Nanobody substitutions against a Micrarchaeota nucleotidyltransferase domain protein

The target is a polymerase beta nucleotidyltransferase domain-containing protein from an unclassified member of Candidatus Micrarchaeota, and the sequence may cover just one domain. The site brings together the N-terminal helix, a short helical segment further along the chain and the C-terminal strand.

Target sequence: MAVKQGKELRALAAKIVPILQAVGVRRAGLFGSYARGDARTDSDVDVLILPPKGFDLLDLGGLVIQLRSVLKKEVDVVTYGSLDSRIKERVLSQEVRII

Starting nanobody: DVQLVESGGGVVQPGGSLRLSCVASGYTGFILDAGWYRQAPGKEREKVAHINFIGDPEYADSAKGRFTISRDESKNTVYLQMNSLRPEDTAAYYCRARFFNGRPGYWGQGTLVTVSS

This is the structural model for those sequences.
Amino acid sequence: MAVKQGKELRALAAKIVPILQAVGVRRAGLFGSYARGDARTDSDVDVLILPPKGFDLLDLGGLVIQLRSVLKKEVDVVTYGSLDSRIKERVLSQEVRII
Amino acid sequence: DVQLVESGGGVVQPGGSLRLSCVASGYTGFILDAGWYRQAPGKEREKVAHINFIGDPEYADSAKGRFTISRDESKNTVYLQMNSLRPEDTAAYYCRARFFNGRPGYWGQGTLVTVSS
């Protein structure tokens, strides 16, 4: 199970990383069920990014649409700056850095 | 249960090289990330190198250009190649790694590196 789930996470990262780099993201990680190793087939892919300067809500929406299309899964993209201080430590402790 | 065991420390002259190994036992699967830390006498433990899930390394300024972190997933092993060693590199070196088991990271027991004439 852990080997299969680790291979799945690596495959997701291989698709996600080029898309994030193309829009100028220089720091990113995965969190949530895929990072914890308890994802199900219908689980969302949770992506944490540090957006580049000038990256607005329209850019974020476009990125989400692109990631969903490529991964064929529901994708949530969260920025480091948008994390509530109460959950930030827990999210970062679970984060699997990919950029 | 997961156990990390470092090896490869020893005494070398300035300018020499050492390769540290950190072998994980009690787990079969992916290393989420891993790193090497060091602690010299009287100093706080500091991160030296880190390798993320994709295999991308990061280094402390003091290690850049001289040290290389790598991993061999087939052996559940993380390495630190240390070149151009200096007396200030003298410290106990510790491996830290995280795995897909819901636990916080694990630490090894440390291996001593001494760089002296």

All structures here are computed rather than measured, and each outcome reflects how a model rates the predicted interface. Numbering is sequential along each chain, with no antibody scheme applied.

The starting binder reaches the target's N-terminal helix with Phe30 of CDR1, Phe53 of CDR2 and Phe100 of CDR3, while its Arg98 meets the backbone leading into the C-terminal strand. Binder Glu58 and Glu73 form salt bridges with target Arg97 and Arg10, respectively. Each trial alters the incumbent, the best design so far, and is compared with it.

Trial 1 combines I54F in CDR2 with R98D in CDR3. Binder Ile54 rests against target Ile98, and binder Arg98 hydrogen bonds to the backbone of target Ser93 and Glu95. The pair brings a large predicted loss, with no reliable binding arrangement. Aspartate cannot donate hydrogen bonds as arginine does, and phenylalanine needs more room than isoleucine, so either could be responsible.

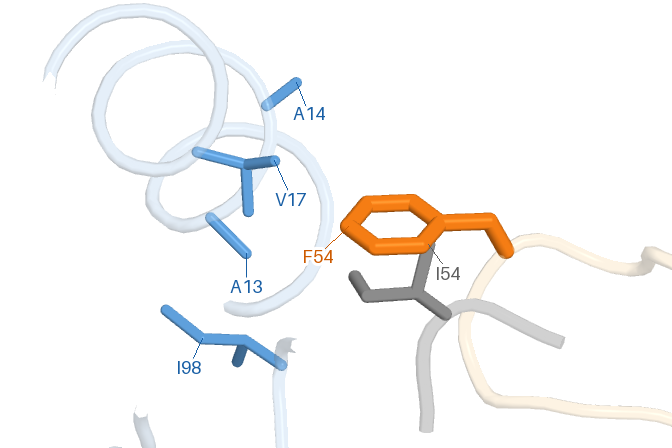
I54F near target Ala13, Ala14, Val17 and Ile98, with the old side chain in gray, the new one in orange and target residues in blue. Here and below, any dashes link polar atoms that lie close in one sampled model; some don't hold up in repeat predictions, and the text doesn't count them.

Trial 2 makes F53Q, replacing a ring that packs against target Leu9, Arg10 and Val96. The variant scores far below the incumbent and cannot be placed with confidence. A polar amide is probably a poor partner for this largely hydrophobic patch between helix and strand.

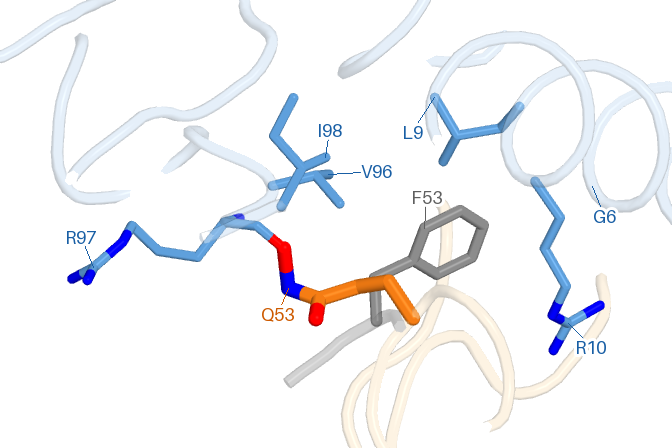
F53Q among target Leu9, Arg10 and Val96.

Trial 3 pairs T28D in CDR1 with F100M in CDR3. Thr28 only grazes target Val3, while Phe100 lies against target Gln5, Gly6, Arg36 and Gly37. This design ranks better and becomes the incumbent. Asp28 remains marginal, Met100 trades the Gly6 contact for target Leu9, and binder Tyr27 now meets target Ala2. Flexible methionine may fit between the helices more easily than a rigid ring, but the gain cannot be assigned to one substitution.

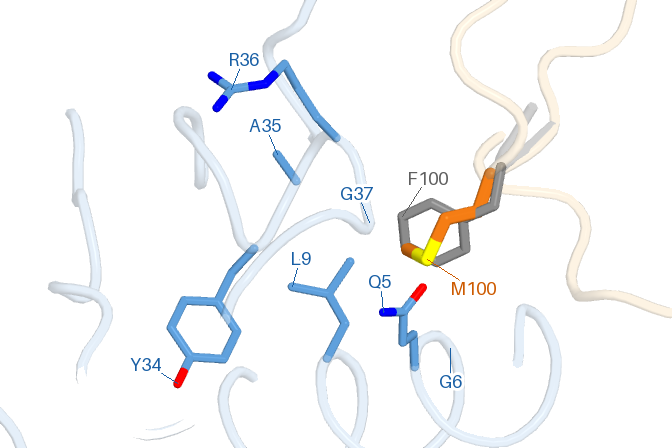
F100M with target Gln5, Gly6, Leu9, Arg36 and Gly37.

Trial 4 revisits both positions with D28E and M100Q. Asp28 brushes target Val3, and Met100 packs on target Gln5, Leu9, Arg36 and Gly37. A large predicted loss follows, and the model settles on no dependable complex. Glutamine is similar in length to methionine but polar, which may suit Leu9 poorly, though the longer acid at 28 could also contribute.

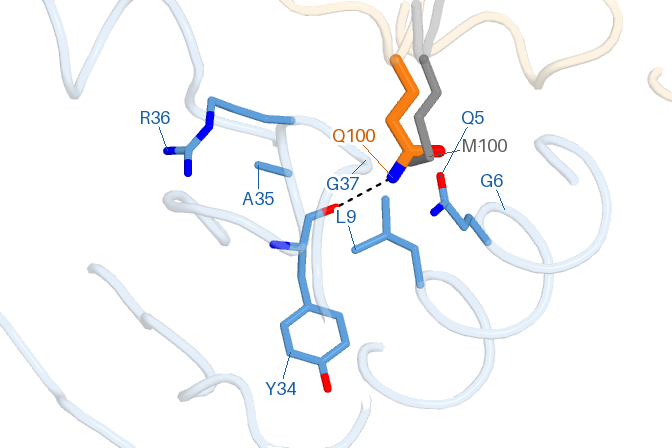
M100Q beside target Gln5, Leu9, Arg36 and Gly37.

Trial 5 tries F53D, again removing the ring from target Leu9, Arg10 and Val96. It ranks far worse, and its placement is uncertain. Although Arg10 offers an opposite charge nearby, burying a carboxylate against leucine and valine probably costs more than any pairing could return.

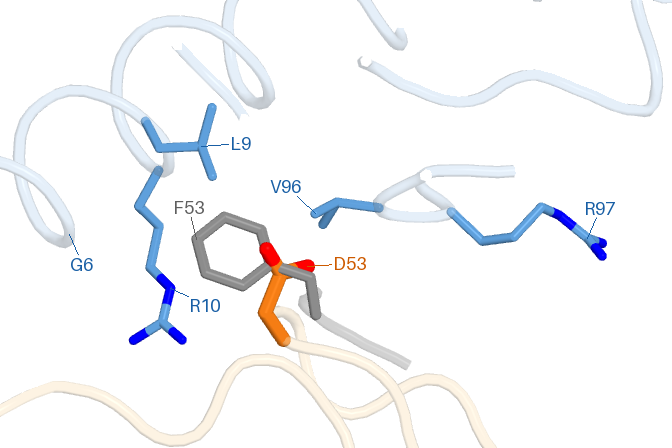
F53D, laid onto the earlier design's pose, near target Leu9, Arg10 and Val96.

Trial 6 makes F53I at the same contact with target Leu9, Arg10 and Val96. The result is a large predicted gain, and Ile53 is carried forward. It keeps that packing and adds a hydrogen bond from its backbone to Arg10. Binder Asn52 now bonds to the backbone of target Ile98, and Met100 reaches target Ala2. Binder Tyr27, Leu32 and Ile54 lose their packing on target Ala2, Val96 and Ile98, respectively. A smaller, branched hydrophobic side chain may let CDR2 seat better while still covering the patch.

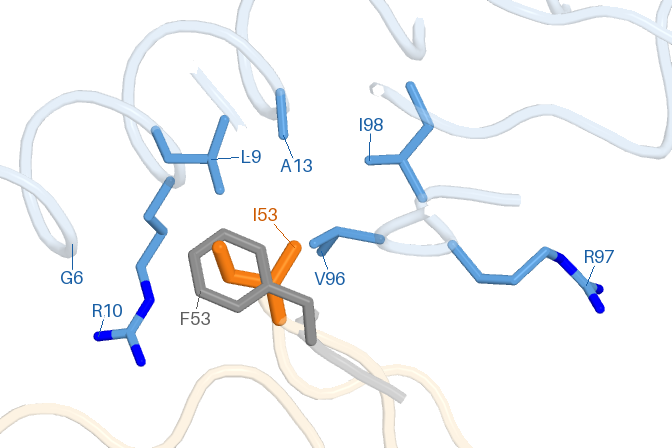
F53I surrounded by target Leu9, Arg10, Ala13, Val96 and Ile98.

Trial 7 combines L32N in CDR1 with E58S in CDR2. In this incumbent, Leu32 lightly touches target Leu9, Ala35 and Val96, and Glu58 has only slight contact with target Arg97. The variant scores far below it and yields no trustworthy placement. Such faint contacts do not readily explain the size of the loss, although the pair removes both hydrophobic cover and a charge complementary to Arg97.

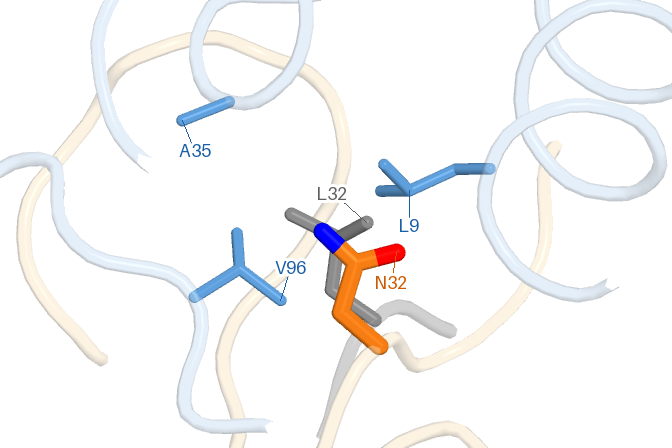
L32N next to target Leu9, Ala35 and Val96.

Trial 8 introduces D28G and I53H. Asp28 skims target Val3, while Ile53 packs on target Leu9, Arg10 and Val96 and bonds to Arg10 through its backbone. Together the substitutions rank far worse, leaving the binding arrangement unresolved. A polar imidazole would fit the pattern of glutamine and aspartate at 53, but glycine may also loosen CDR1.

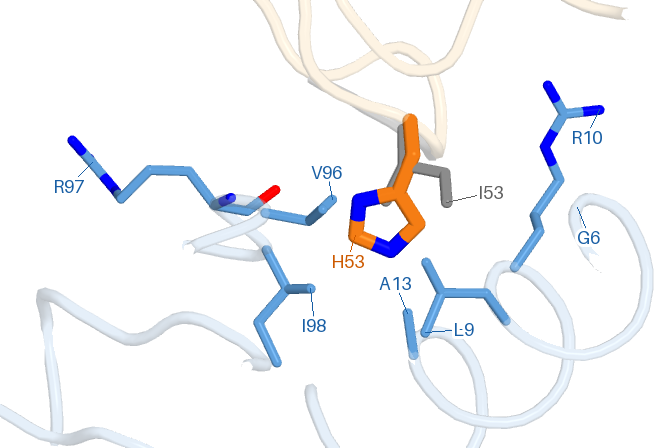
I53H, laid onto the earlier design's pose, with target Leu9, Arg10 and Val96.

Trial 9 makes M100D, where methionine now lies against target Ala2, Gln5, Leu9 and Gly37. The outcome is a predicted loss. Asp100 instead contacts target Lys4 and Gly6 and hydrogen bonds to the Gly6 backbone, while binder Ile53 loses its bond to target Arg10. The short, charged side chain apparently cannot replace methionine's hydrophobic reach toward Leu9.

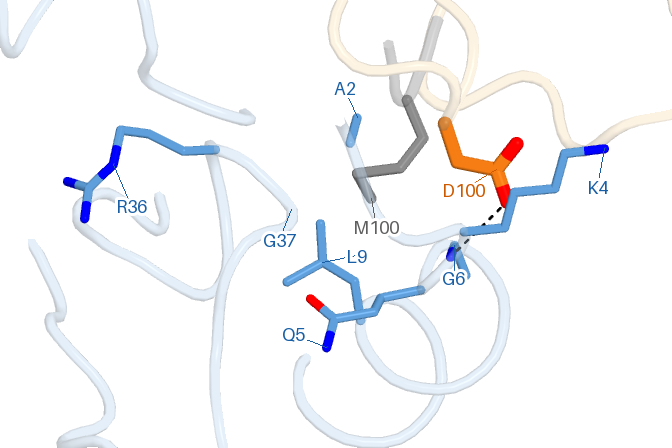
M100D near target Lys4, Gln5, Gly6, Leu9 and Gly37.

Trial 10 makes G29N in CDR1, at a glycine that just brushes target Val3. It scores above the incumbent and takes its place. Asn29 is equally peripheral, but neighboring Asp28 now packs on target Met1 and hydrogen bonds to the backbone of Met1 and Ala2. Binder Ile53 gives up its bond to target Arg10. The effect is probably indirect: replacing glycine may restrain the loop so that Asp28 faces the start of the target's helix, where exposed backbone NH groups suit a carboxylate.

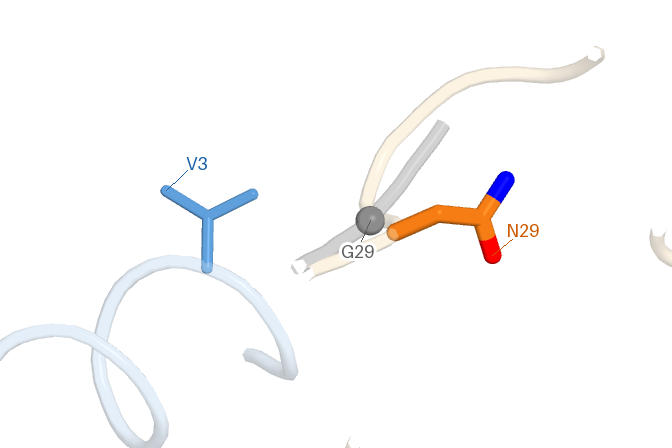
G29N alongside target Val3.

Trial 11 tries F30N, replacing the CDR1 ring that lies along target Val3, Gly6, Lys7 and Arg10. The predicted loss is large. Asn30 keeps the Gly6 contact and hydrogen bonds to Arg10, as does the backbone of binder Ile31, and Ile53 gains packing on target Ala13 and Ile98. However, Asp28 loses its hold on target Met1 and its bond to Ala2. The broad ring likely both covers the helix face and steadies CDR1 in a way the new bonds cannot.

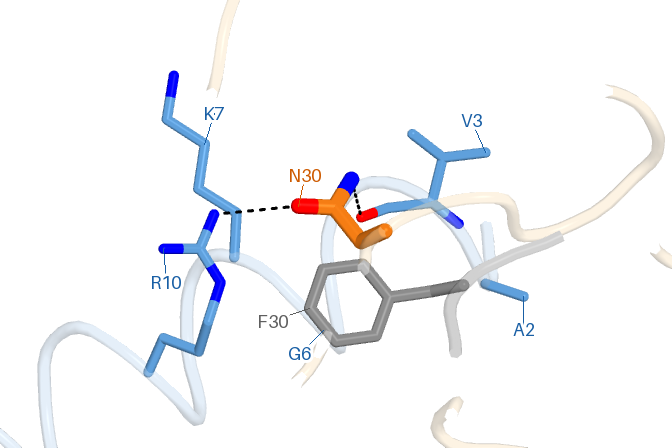
F30N against target Val3, Gly6, Lys7 and Arg10.

Trial 12 pairs D28R with L32F. In the incumbent, Asp28 bonds to the backbone of target Met1, Ala2 and Val3, and Leu32 packs on target Val96. This variant ranks far worse. Arg28 retains only a glancing contact with Val3, while Phe32 touches target Leu9 as well as Val96. Binder Ile53 regains its bond to target Arg10, but Phe30 leaves target Val3 and the salt bridge from Glu58 to target Arg97 disappears. A positive charge should suit the start of a helix poorly, and the larger ring may shift its neighbors; their effects cannot be separated.

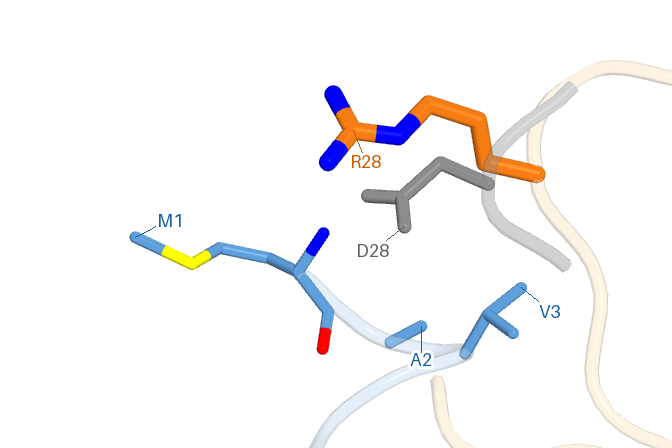
D28R at target Met1, Ala2 and Val3.

Trial 13 changes that position alone with D28S, removing the carboxylate bonded to the backbone of target Met1, Ala2 and Val3. The design scores below the incumbent. Ser28 makes no lasting contact with the target, though binder Ile53 again bonds to target Arg10. Serine probably lacks the reach and charge to engage the chain's end, which supports a direct role for Asp28.

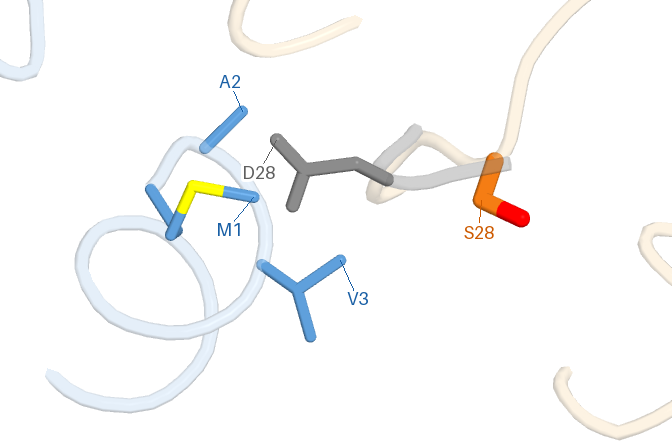
D28S beside target Met1, Ala2 and Val3.

Trial 14 makes R98K, replacing the CDR3 arginine that hydrogen bonds to the backbone of target Ser93 and Glu95. It gives a predicted loss. Lys98 keeps those bonds and packs on Glu95, binder Ile53 gains target Ile98, and Met100 gains target Ala35 and Arg36. The contacts do not explain the result, though arginine's flat guanidinium may bridge backbone carbonyls with better geometry.

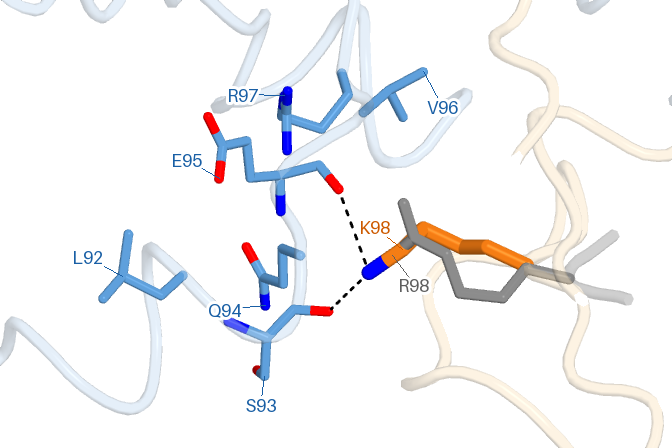
R98K near target Ser93, Gln94 and Glu95.

Trial 15 tries I54Y, at a CDR2 residue that now rests on target Ala13 and Val17. The variant falls far below the incumbent. Tyr54 keeps Ala13 but exchanges Val17 for target Ile98, also bonding to its backbone. Binder Phe30, Ile53 and Arg98 add contacts with target Ala2, Arg10 and Gln94, respectively, yet Asp28 loses target Met1 and its bond to Val3. The bulky ring may shift the binder enough to disturb CDR1.

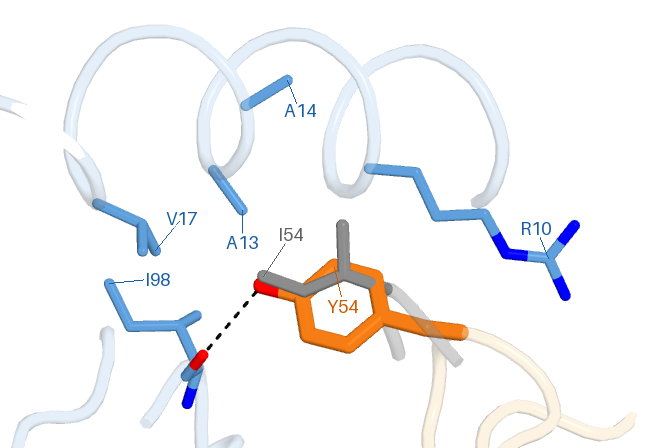
I54Y among target Ala13, Val17 and Ile98.

Trial 16 combines L32M and I53H. Leu32 contacts target Val96, which Ile53 also covers along with Leu9 and Arg10. The pair ranks far worse, and no convincing complex emerges. Both variants carrying His53 behave this way, making it the likelier cause, although it is never tested alone.

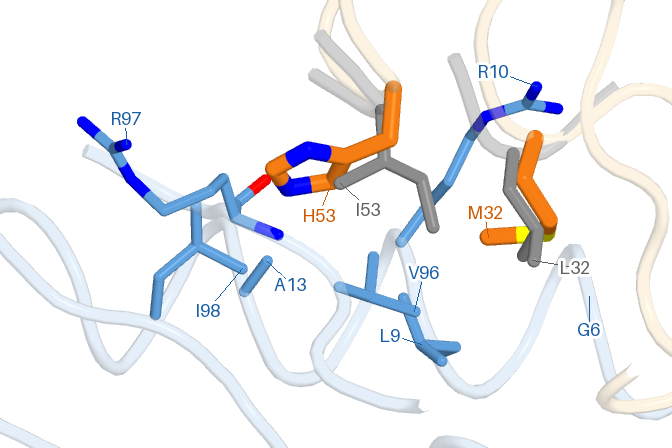
The I53H and L32M variant, with target Leu9, Arg10 and Val96.

Trial 17 makes I53Y and I54G, replacing the isoleucines that pack on target Leu9, Arg10 and Val96 and on target Ala13 and Val17, respectively. The outcome is a large predicted loss. Tyr53 keeps Leu9 and Val96 and bonds to the Arg10 backbone. Both new residues form backbone-to-backbone hydrogen bonds with target Arg97, which binder Asn52 also packs against. Asp28, however, loses target Met1 and its bond to Val3. CDR2 seems to move toward the strand at the expense of the helix, through either or both substitutions.

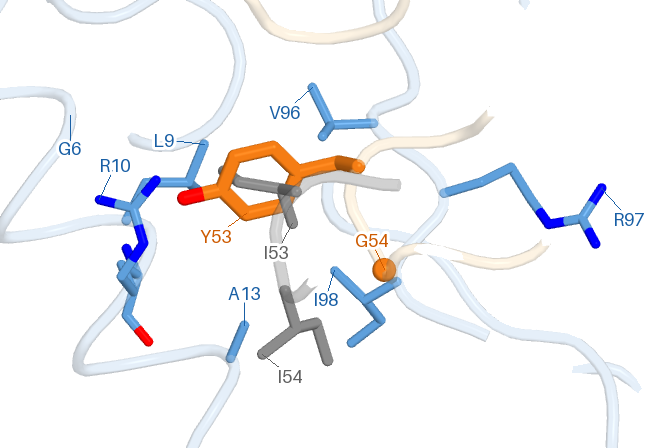
The I53Y and I54G variant, with target Leu9, Arg10, Ala13, Val96 and Arg97.

The best design overall is the incumbent from trial 10, carrying T28D, G29N, F53I and F100M. It ranks far better than the start, and its predicted interface is confident.

Final nanobody: DVQLVESGGGVVQPGGSLRLSCVASGYDNFILDAGWYRQAPGKEREKVAHINIIGDPEYADSAKGRFTISRDESKNTVYLQMNSLRPEDTAAYYCRARFMNGRPGYWGQGTLVTVSS

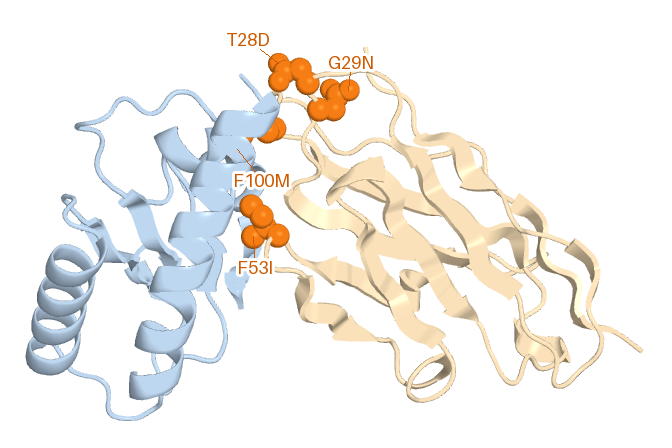
The whole final complex, with the target in pale blue, the binder in pale orange and side chains that differ from the start as orange spheres.

Against this target, the predictions favor hydrophobic cover along the N-terminal helix, flanked by polar contacts to the backbone. Binder position 53 does best with compact isoleucine against target Leu9, Arg10 and Val96. Phe30 supplies a broad ring on the helix face, Ile54 covers target Ala13 and Val17, and a flexible hydrophobic residue such as Met100 suits the area around target Gln5, Leu9 and Gly37. At the edges, the predictions favor binder Asp28 at the target's N-terminus, apparently positioned by Asn29, and binder Arg98 against the backbone of target Ser93 and Glu95. The best design also retains Leu32 on target Val96 and the salt bridges from Glu58 and Glu73 to target Arg97 and Arg10, though none is tested alone.

The predictions argue against polar or charged replacements at binder positions 30, 53 and 100, aromatic bulk at 54, serine at 28 and lysine at 98. Extra hydrogen bonds are a poor guide by themselves, since several variants gain them and still rank worse, often while loosening the contact between Asp28 and the start of the target chain.